Biochemist: This site mixes greasy side chains with charged ones and histidines, across a strand and a helix. How does a nanobody cover the first kind without leaving the others short of water or partners? The target is an archaeal Rad60/SUMO-like domain-containing protein, possibly just one domain of it.

The target sequence is: MMIQVEDSRTGKLIKLDVKEHHKIERIVDIILKHMGLLQENRSYTLVLDGKELNPQLTIEDCIHKMGLKENDKLTLWARVVGGAW

The starting nanobody is: EVQLVESGGGLVQAGGSLRLSCAASGFTISGYDMDWYRQAPGKQRVVVASIDTGDLKFYSNSVKGRFTISRDNAKNTVYLQMNSLKPEDTAVYYCAALNEDKDRGKTTQYWGQGTQVTVSS

Predicted structure:
């Protein structure tokens, strides 16, 4: 299943081929690895249509509970104290 | 001795296809994130595709669905299928293996020697 992720700070777009068993937390880790952000003391989250995806969810959960579909575009956000969107 | 050996590079016309192979020895790729990088003349080495231990695949925007990474753990080999090649894809392509031990803060990374891909117009 192909998805796209845009870094909200730079506008950089990447593509991932994900499977239903993949967890959001692992997907975020891979994105951060390739963006050179793993060494920052910050947390990041994926957002679909303004809704933050719980890191413990699988892609299967996101398909059934959050309406995730083929070729959807997600946004990567740095989580800040105080509930940034 | 750990070794990554790329093959399958060469000269190809624009619009053509190539399949790169990266054969590993001295370690088992199933425990590693496997990456393809490329370096064009005068440019920095950049990642174009990755596959992690759980088969999560990453692609840079520049390859826009034209490249497909895959792995065959039984053959200890990673592949890059390159379709619809463009002159701007001309580069030396490198295979890399990465293992991150977050508990100890340790990163192990191995590199191949690279294979040349040249796309003529």
């Amino acid at each position: 299943m192909m998805i796209q992720v845009e870094d909200s700070r730079t506008g950089k777009l990447i593509k991932l081929d994900v499977k239903e068993h993949h967890k959001i937390e692992r997907i975020v880790d891979i994105i951060l690895k390739h963006m050179g952000l793993l060494q920052e003391n910050r947390s990041y989250t994926l957002v679909l249509d303004g809704k933050e995806l719980n890191p413990q969810l699988t892609i299967e959960d996101c398909i059934h509970k959050m309406g995730l579909k083929e070729n959807d575009k997600l946004t990567l956000w740095a989580r800040v104290v105080g509930g940034a969107w | 001795e750990v070794q990554l050996v790329e093959s399958g590079g060469g000269l190809v016309q624009a619009g053509g296809s190539l399949r790169l192979s990266c054969a590993a020895s001295g370690f088992t790729i199933s425990g590693y994130d496997m990456d393809w990088y490329r370096q064009a003349p005068g440019k920095q080495r950049v990642v174009v595709a990755s596959i992690d231990t759980g088969d999560l695949k990453f692609y840079s925007n520049s390859v826009k669905g034209r490249f497909t990474i895959s792995r065959d753990n039984a053959k200890n080999t990673v592949y890059l299928q390159m379709n619809s090649l463009k002159p701007e894809d001309t580069a030396v392509y490198y295979c890399a293996a990465l293992n991150e031990d977050k508990d100890r803060g340790k990163t192990t990374q191995y590199w191949g020697q690279g294979t040349q891909v040249t796309v003529s117009s």

Structural biologist: Every structure here, and every gain, loss or tie, is a computational estimate rather than a measurement. Numbering runs sequentially along each chain, not by an antibody scheme. Substitutions are always in the binder, and each variant is compared with the parent sequence, the best design so far.

Biochemist: What does Phe58 to Val, in CDR2, do?

Structural biologist: It ties in silico, so the parent sequence stays. The ring lies against target Ile14 and His34, while valine meets Leu16, Ile30 and His34. A smaller hydrophobic group apparently serves about as well.

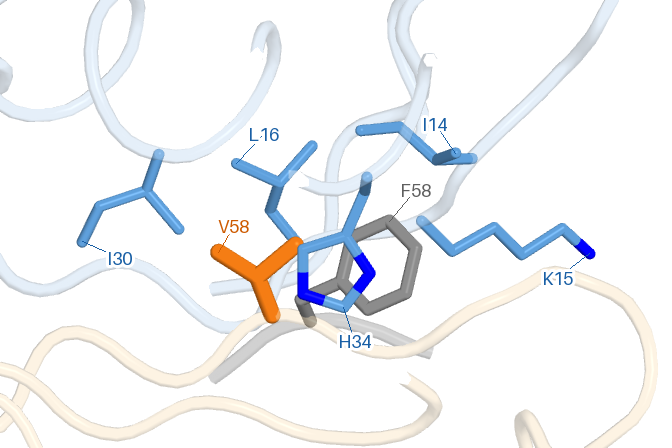
Phe58 to Val, with the old side chain gray, the new one orange, and target residues including Ile14, Leu16, Ile30 and His34 blue. Only one of the repeated predictions is pictured each time, with dashes for its possible hydrogen bonds; some don't hold up in repeat predictions, and the text doesn't count them.

Biochemist: And Asp35 to Leu, Ser50 to Phe, Tyr59 to Trp and Leu98 to Gly, across all three CDRs?

Structural biologist: That variant underperforms in silico. In the parent sequence, Asp35 and Leu98 engage target Lys33, Ser50 hydrogen-bonds to target His34, and Tyr59 pairs backbones with target Lys15. The variant cannot be placed reliably, so lost polar partners are only a possible cause.

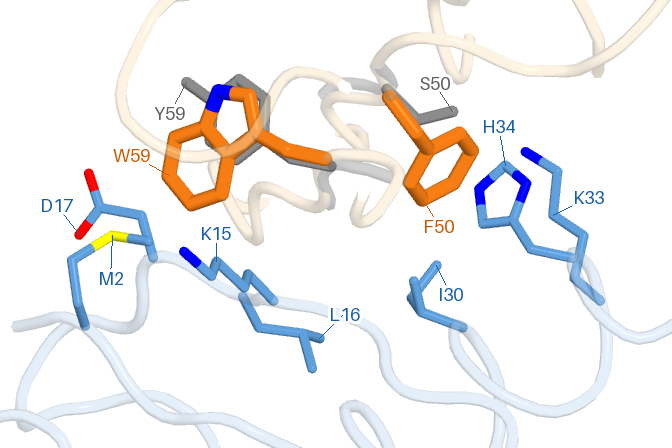
Tyr59 to Trp and Ser50 to Phe, overlaid on the earlier pose near target Lys15, Ile30 and His34.

Biochemist: What about Leu56 to Ile and Phe58 to Val in CDR2, with Leu98 to Asp and Gln109 to Glu in CDR3?

Structural biologist: A large predicted gain, and all four carry forward. Ile56 keeps target His22, Arg26 and Ile27 but gives up Val18 and Ile30, while Val58 spans target Ile14, Leu16, Ile30 and His34. Asp98 replaces a nonpolar contact with a salt bridge to target Lys33, which loses its bridge to binder Asp33. Position 109 has no lasting contact either way. Closer fit and charge pairing may both help, but no single substitution can take the credit.

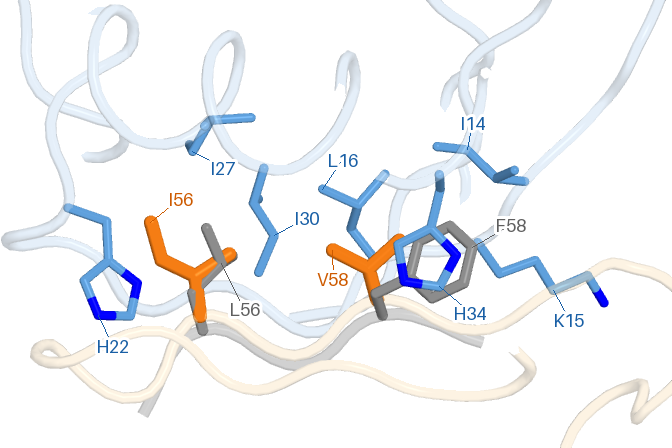
Leu56 to Ile and Phe58 to Val beside target Ile14, Leu16, His22, Ile27, Ile30 and His34.

Biochemist: How do Asp52 to Glu, Gly54 to Tyr, Asp55 to Asn and Lys57 to Asn fare, all in CDR2?

Structural biologist: They underperform badly in silico. The backbones of Gly54 and Lys57 normally bond to target His22 and Asp17, respectively, while the two aspartates only graze the target. The loop may be distorted, but there is no dependable model to show it.

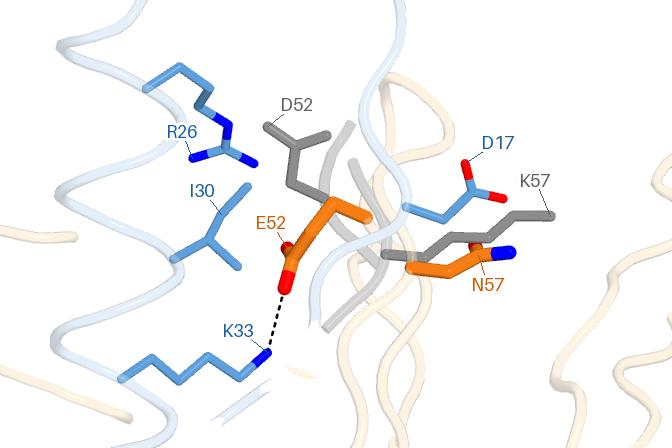
Lys57 to Asn and Asp52 to Glu with target Asp17, Arg26, Ile30 and Lys33.

Biochemist: Take Gly54 to Ala with Tyr59 to Leu.

Structural biologist: The predicted loss is large, and the placement uncertain. Both original residues bond through their backbones, to target His22 and Lys15 respectively. The replacements could in principle do the same, so the contacts don't explain this.

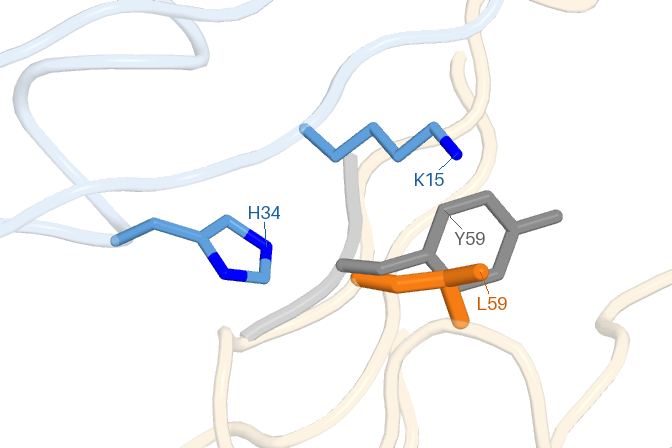
Tyr59 to Leu near target Lys15 and His34.

Biochemist: And Gly54 to Asn with Val58 to Lys?

Structural biologist: This pair falls far below the parent sequence in silico, with no trustworthy geometry. Val58 sits among target Ile14, Leu16, Ile30 and His34, where burying a lysine's charge is probably costly, though Asn54 may contribute.

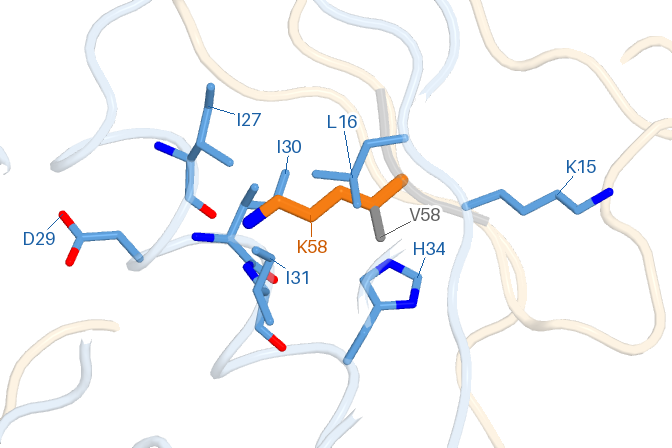
Val58 to Lys, superimposed on the earlier pose near target Leu16, Ile27, Ile30 and His34.

Biochemist: What happens with Gly54 to Thr alone?

Structural biologist: It outperforms in silico and joins the parent sequence. Threonine keeps glycine's backbone bond to target His22 and adds a side-chain hydrogen bond to it, the likely benefit of its hydroxyl. Meanwhile, target Lys33 switches its salt bridge from binder Asp35 to Asp33, and binder Lys106 no longer sits near the like-charged target Arg26.

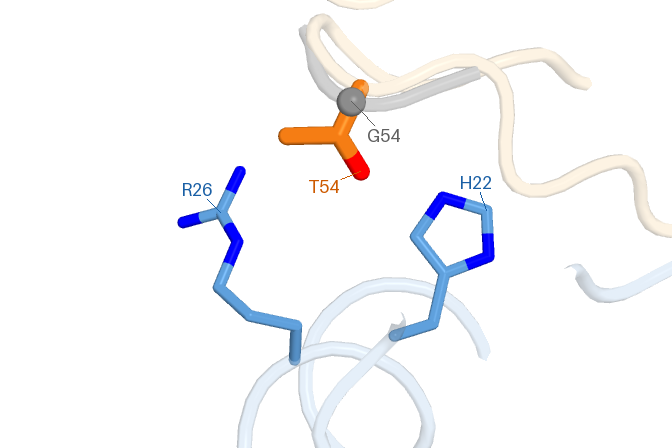
Gly54 to Thr beside target His22 and Arg26.

Biochemist: How about Thr54 to Gly, Asp55 to Phe and Ile56 to Leu, plus Thr107 to Arg in CDR3?

Structural biologist: That brings a large predicted loss. Gly54 lacks the side-chain bond to target His22, and Leu56 trades target Arg26 for Val18. Position 55 remains marginal, and 107 has no steady partner. Removing the threonine plausibly explains part of the drop.

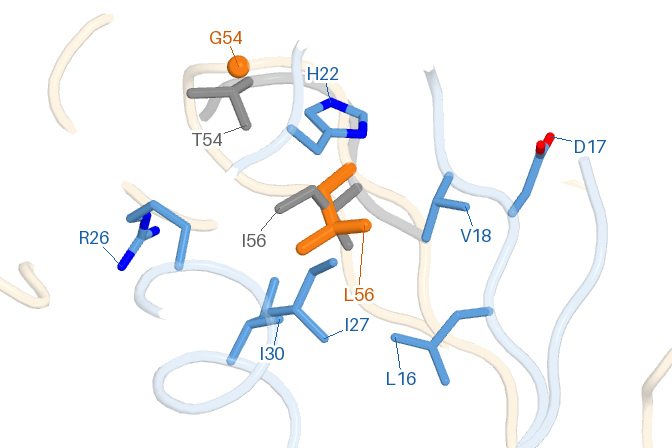
Ile56 to Leu and Thr54 to Gly among target Val18, His22, Arg26, Ile27 and Ile30.

Biochemist: And Thr53 to Tyr, Thr54 to Leu, Asp55 to Gln and Val58 to Asn, within CDR2?

Structural biologist: They underperform heavily in silico, leaving the binding mode unresolved. Thr53 and Asp55 only skim the target. I suspect the other two more: leucine has no hydroxyl for target His22, and asparagine brings a polar amide to valine's hydrophobic patch.

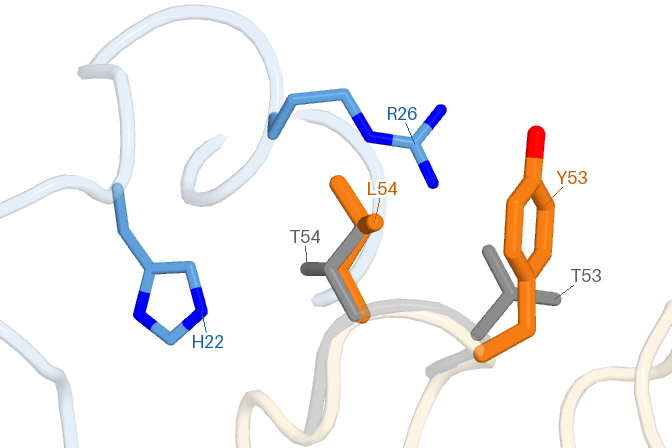
Thr54 to Leu and Thr53 to Tyr, laid over the earlier pose by target His22 and Arg26.

Biochemist: Consider Thr54 to Gly and Val58 to Trp, with Arg104 to Thr and Lys106 to Thr in CDR3.

Structural biologist: A steep predicted loss, without a credible complex. In the parent sequence, Lys106 leans on target Lys33 and Arg104 brushes target Leu38. Both are replaced, the Thr54 hydroxyl goes, and tryptophan may be too bulky at 58, even though phenylalanine fits in the starting design.

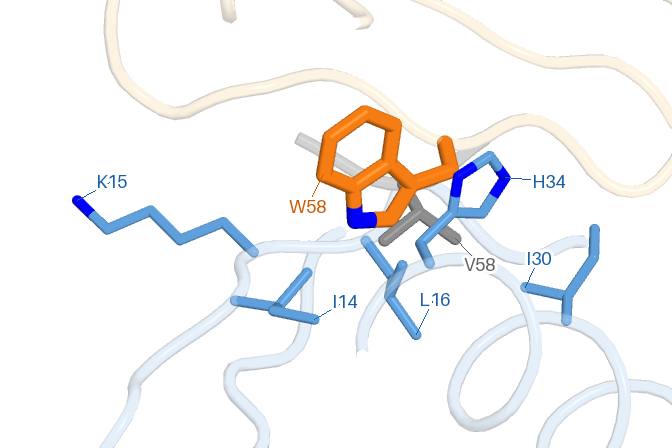
Val58 to Trp with target Ile14, Leu16, Ile30 and His34.

Biochemist: What of Tyr32 to Phe in CDR1 and Ser50 to Thr in CDR2?

Structural biologist: The pair gives a predicted gain, and both are kept. Thr50 preserves serine's hydrogen bond to target His34 and also nestles against Ile30 and His34, presumably through its extra methyl group. Neither residue at 32 makes steady contact, so Thr50 is the likelier contributor, although it isn't isolated.

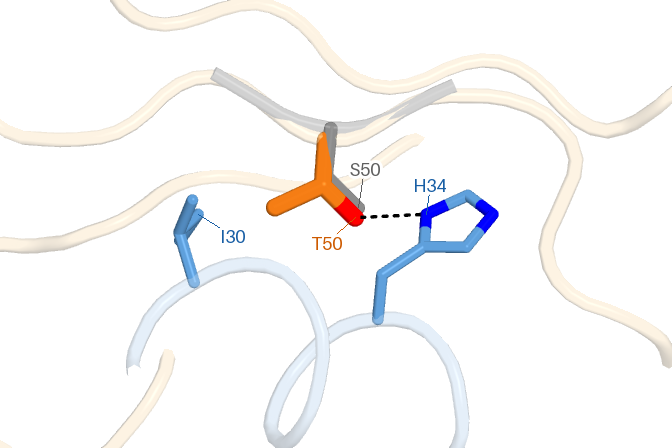
Ser50 to Thr next to target Ile30 and His34.

Biochemist: And Asp55 to Tyr?

Structural biologist: It is neutral in silico and isn't adopted. Aspartate lightly brushes target Asp17, Lys19 and His22, and tyrosine just reaches Asp17 and His22. This position seems too peripheral for the swap to matter.

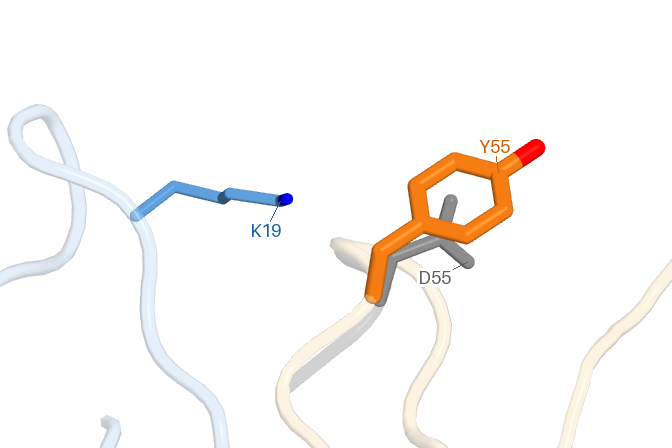
Asp55 to Tyr near target Lys19.

Biochemist: What comes of Tyr59 to Phe with Asp98 to Tyr, Arg104 to Leu and Gly105 to Gln in CDR3?

Structural biologist: No appreciable predicted change, so the parent sequence stands. Phe59 retains the backbone bond to target Lys15, which needs no ring hydroxyl. Tyr98 rests on target Lys33, which Asp98 by now only grazes. Leu104 drops a faint contact with target Glu40, and 105 remains unengaged.

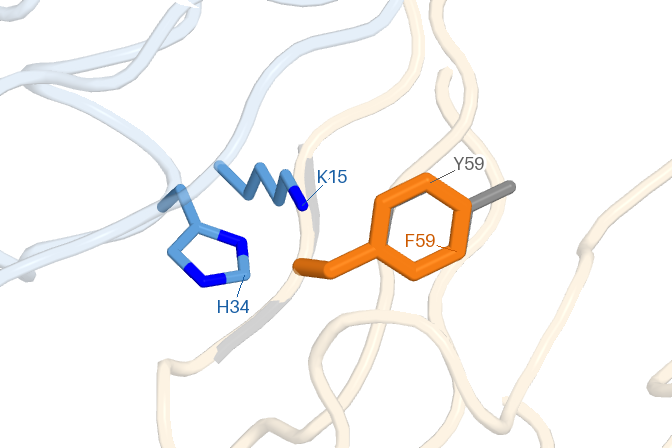
Tyr59 to Phe alongside target Lys15 and His34.

Biochemist: How does Thr50 to Arg with Arg104 to Tyr compare?

Structural biologist: It underperforms in silico. Arg50 still bonds to target His34 but leaves Ile30 for Lys33, while Tyr104 exchanges a glancing contact with target Glu40 for packing against Leu38. A long cation beside a lysine probably suits this spot less than compact threonine.

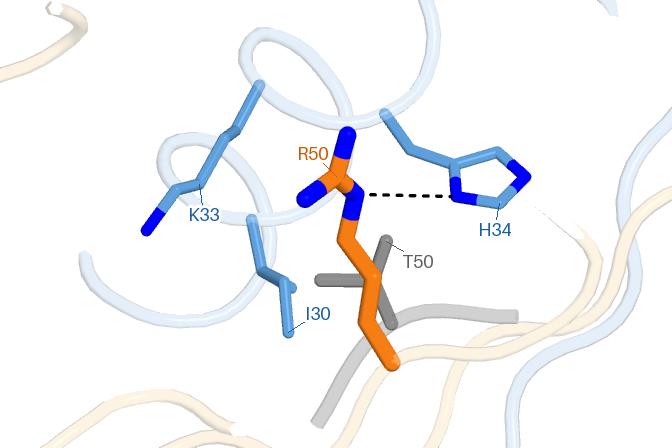
Thr50 to Arg with target Ile30, Lys33 and His34.

Biochemist: And Thr54 to Asp, Lys57 to Tyr, Val58 to Asn and Asp98 to Trp?

Structural biologist: The predictions show a large loss and no settled arrangement. Asp98 is marginal, but the others engage target His22, Asp17 and the hydrophobic patch, respectively. Disturbing any of those could be responsible.

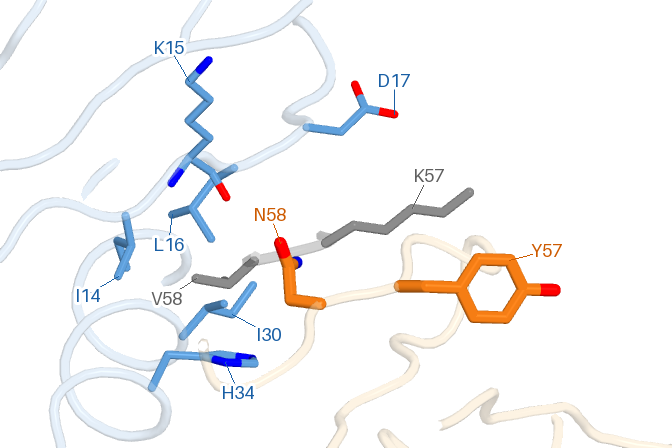
Val58 to Asn and Lys57 to Tyr near target Ile14, Leu16, Asp17, Ile30 and His34.

Biochemist: What about Asp33 to Met in CDR1 with Asp52 to Trp in CDR2?

Structural biologist: That variant underperforms by a wide margin in silico. Binder Asp33 and Asp52 form salt bridges with target Lys33 and Arg26, respectively, and both touch target Ile30. Nonpolar replacements cannot pair with those charges, a reasonable explanation, though the new contacts can't be modelled confidently.

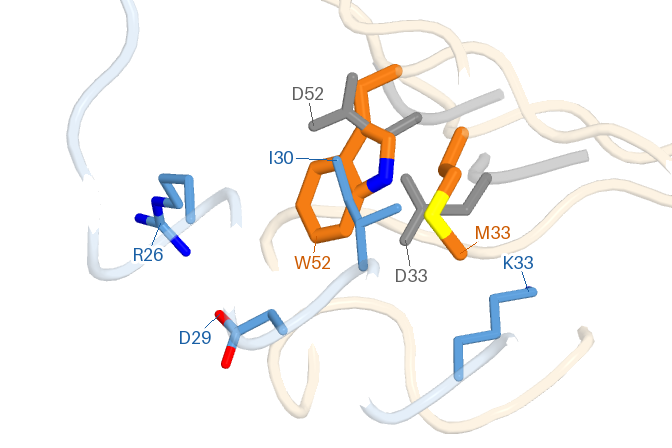
Asp52 to Trp and Asp33 to Met beside target Arg26, Asp29, Ile30 and Lys33.

Biochemist: And Lys57 to His and Val58 to Ser in CDR2, with Asp98 to Ile and Asp103 to Asn in CDR3?

Structural biologist: A large predicted loss. His57 keeps the backbone bond to target Asp17 but loses lysine's packing there. Ser58 gives up target Ile14 and Ile30 and hydrogen-bonds to His34, while binder Thr50 loses its own bond to that histidine. Neither Ile98 nor Asn103 holds a steady contact. Poorer hydrophobic coverage is a likely factor.

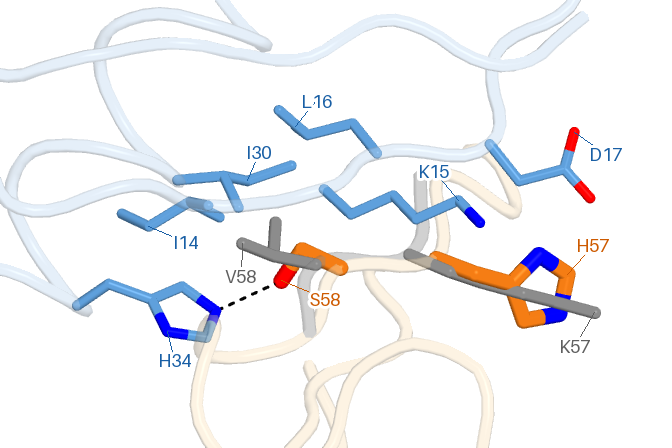
Val58 to Ser and Lys57 to His with target Ile14, Leu16, Asp17, Ile30 and His34.

Biochemist: Which design comes out best overall?

Structural biologist: The one carrying Tyr32 to Phe, Ser50 to Thr, Gly54 to Thr, Leu56 to Ile, Phe58 to Val, Leu98 to Asp and Gln109 to Glu. It far outperforms the start in silico, with a confidently predicted interface.

Its sequence is: EVQLVESGGGLVQAGGSLRLSCAASGFTISGFDMDWYRQAPGKQRVVVATIDTTDIKVYSNSVKGRFTISRDNAKNTVYLQMNSLKPEDTAVYYCAADNEDKDRGKTTEYWGQGTQVTVSS

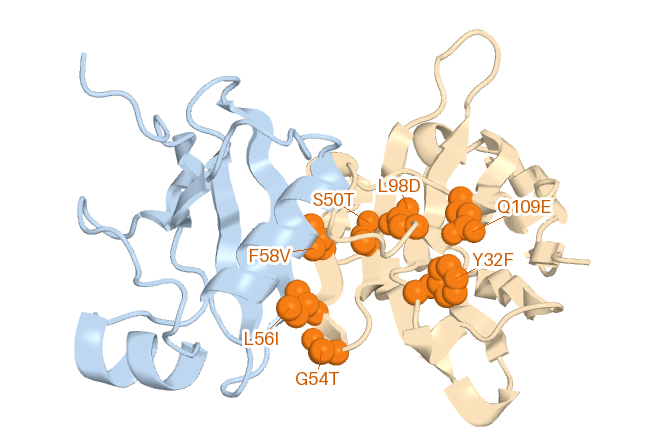
The whole final complex, with the target pale blue, the binder pale orange and side chains that differ from the start as orange spheres.

Biochemist: So what does this target want from a binder?

Structural biologist: The predictions favor an interface carried mainly by CDR2. Binder residues 57 and 59 pair backbones with the target strand at Asp17 and Lys15. Between and beside them, Ile56 and Val58 supply moderate-sized hydrophobic groups that together cover target Ile14, Leu16, Ile27 and Ile30. Small hydroxyl-bearing residues suit the target's histidines, with Thr54 at His22 and Thr50 at His34, and binder Asp33 and Asp52 answer the helix's Lys33 and Arg26. Framework Val47 and Asn61 add contacts with target His34 and Leu13.

They disfavor polar, charged or very bulky residues at binder position 58, arginine at 50, and giving up Thr54 or the two aspartates, though those warnings come mostly from combined substitutions. Position 55 and parts of CDR3 appear to leave more freedom.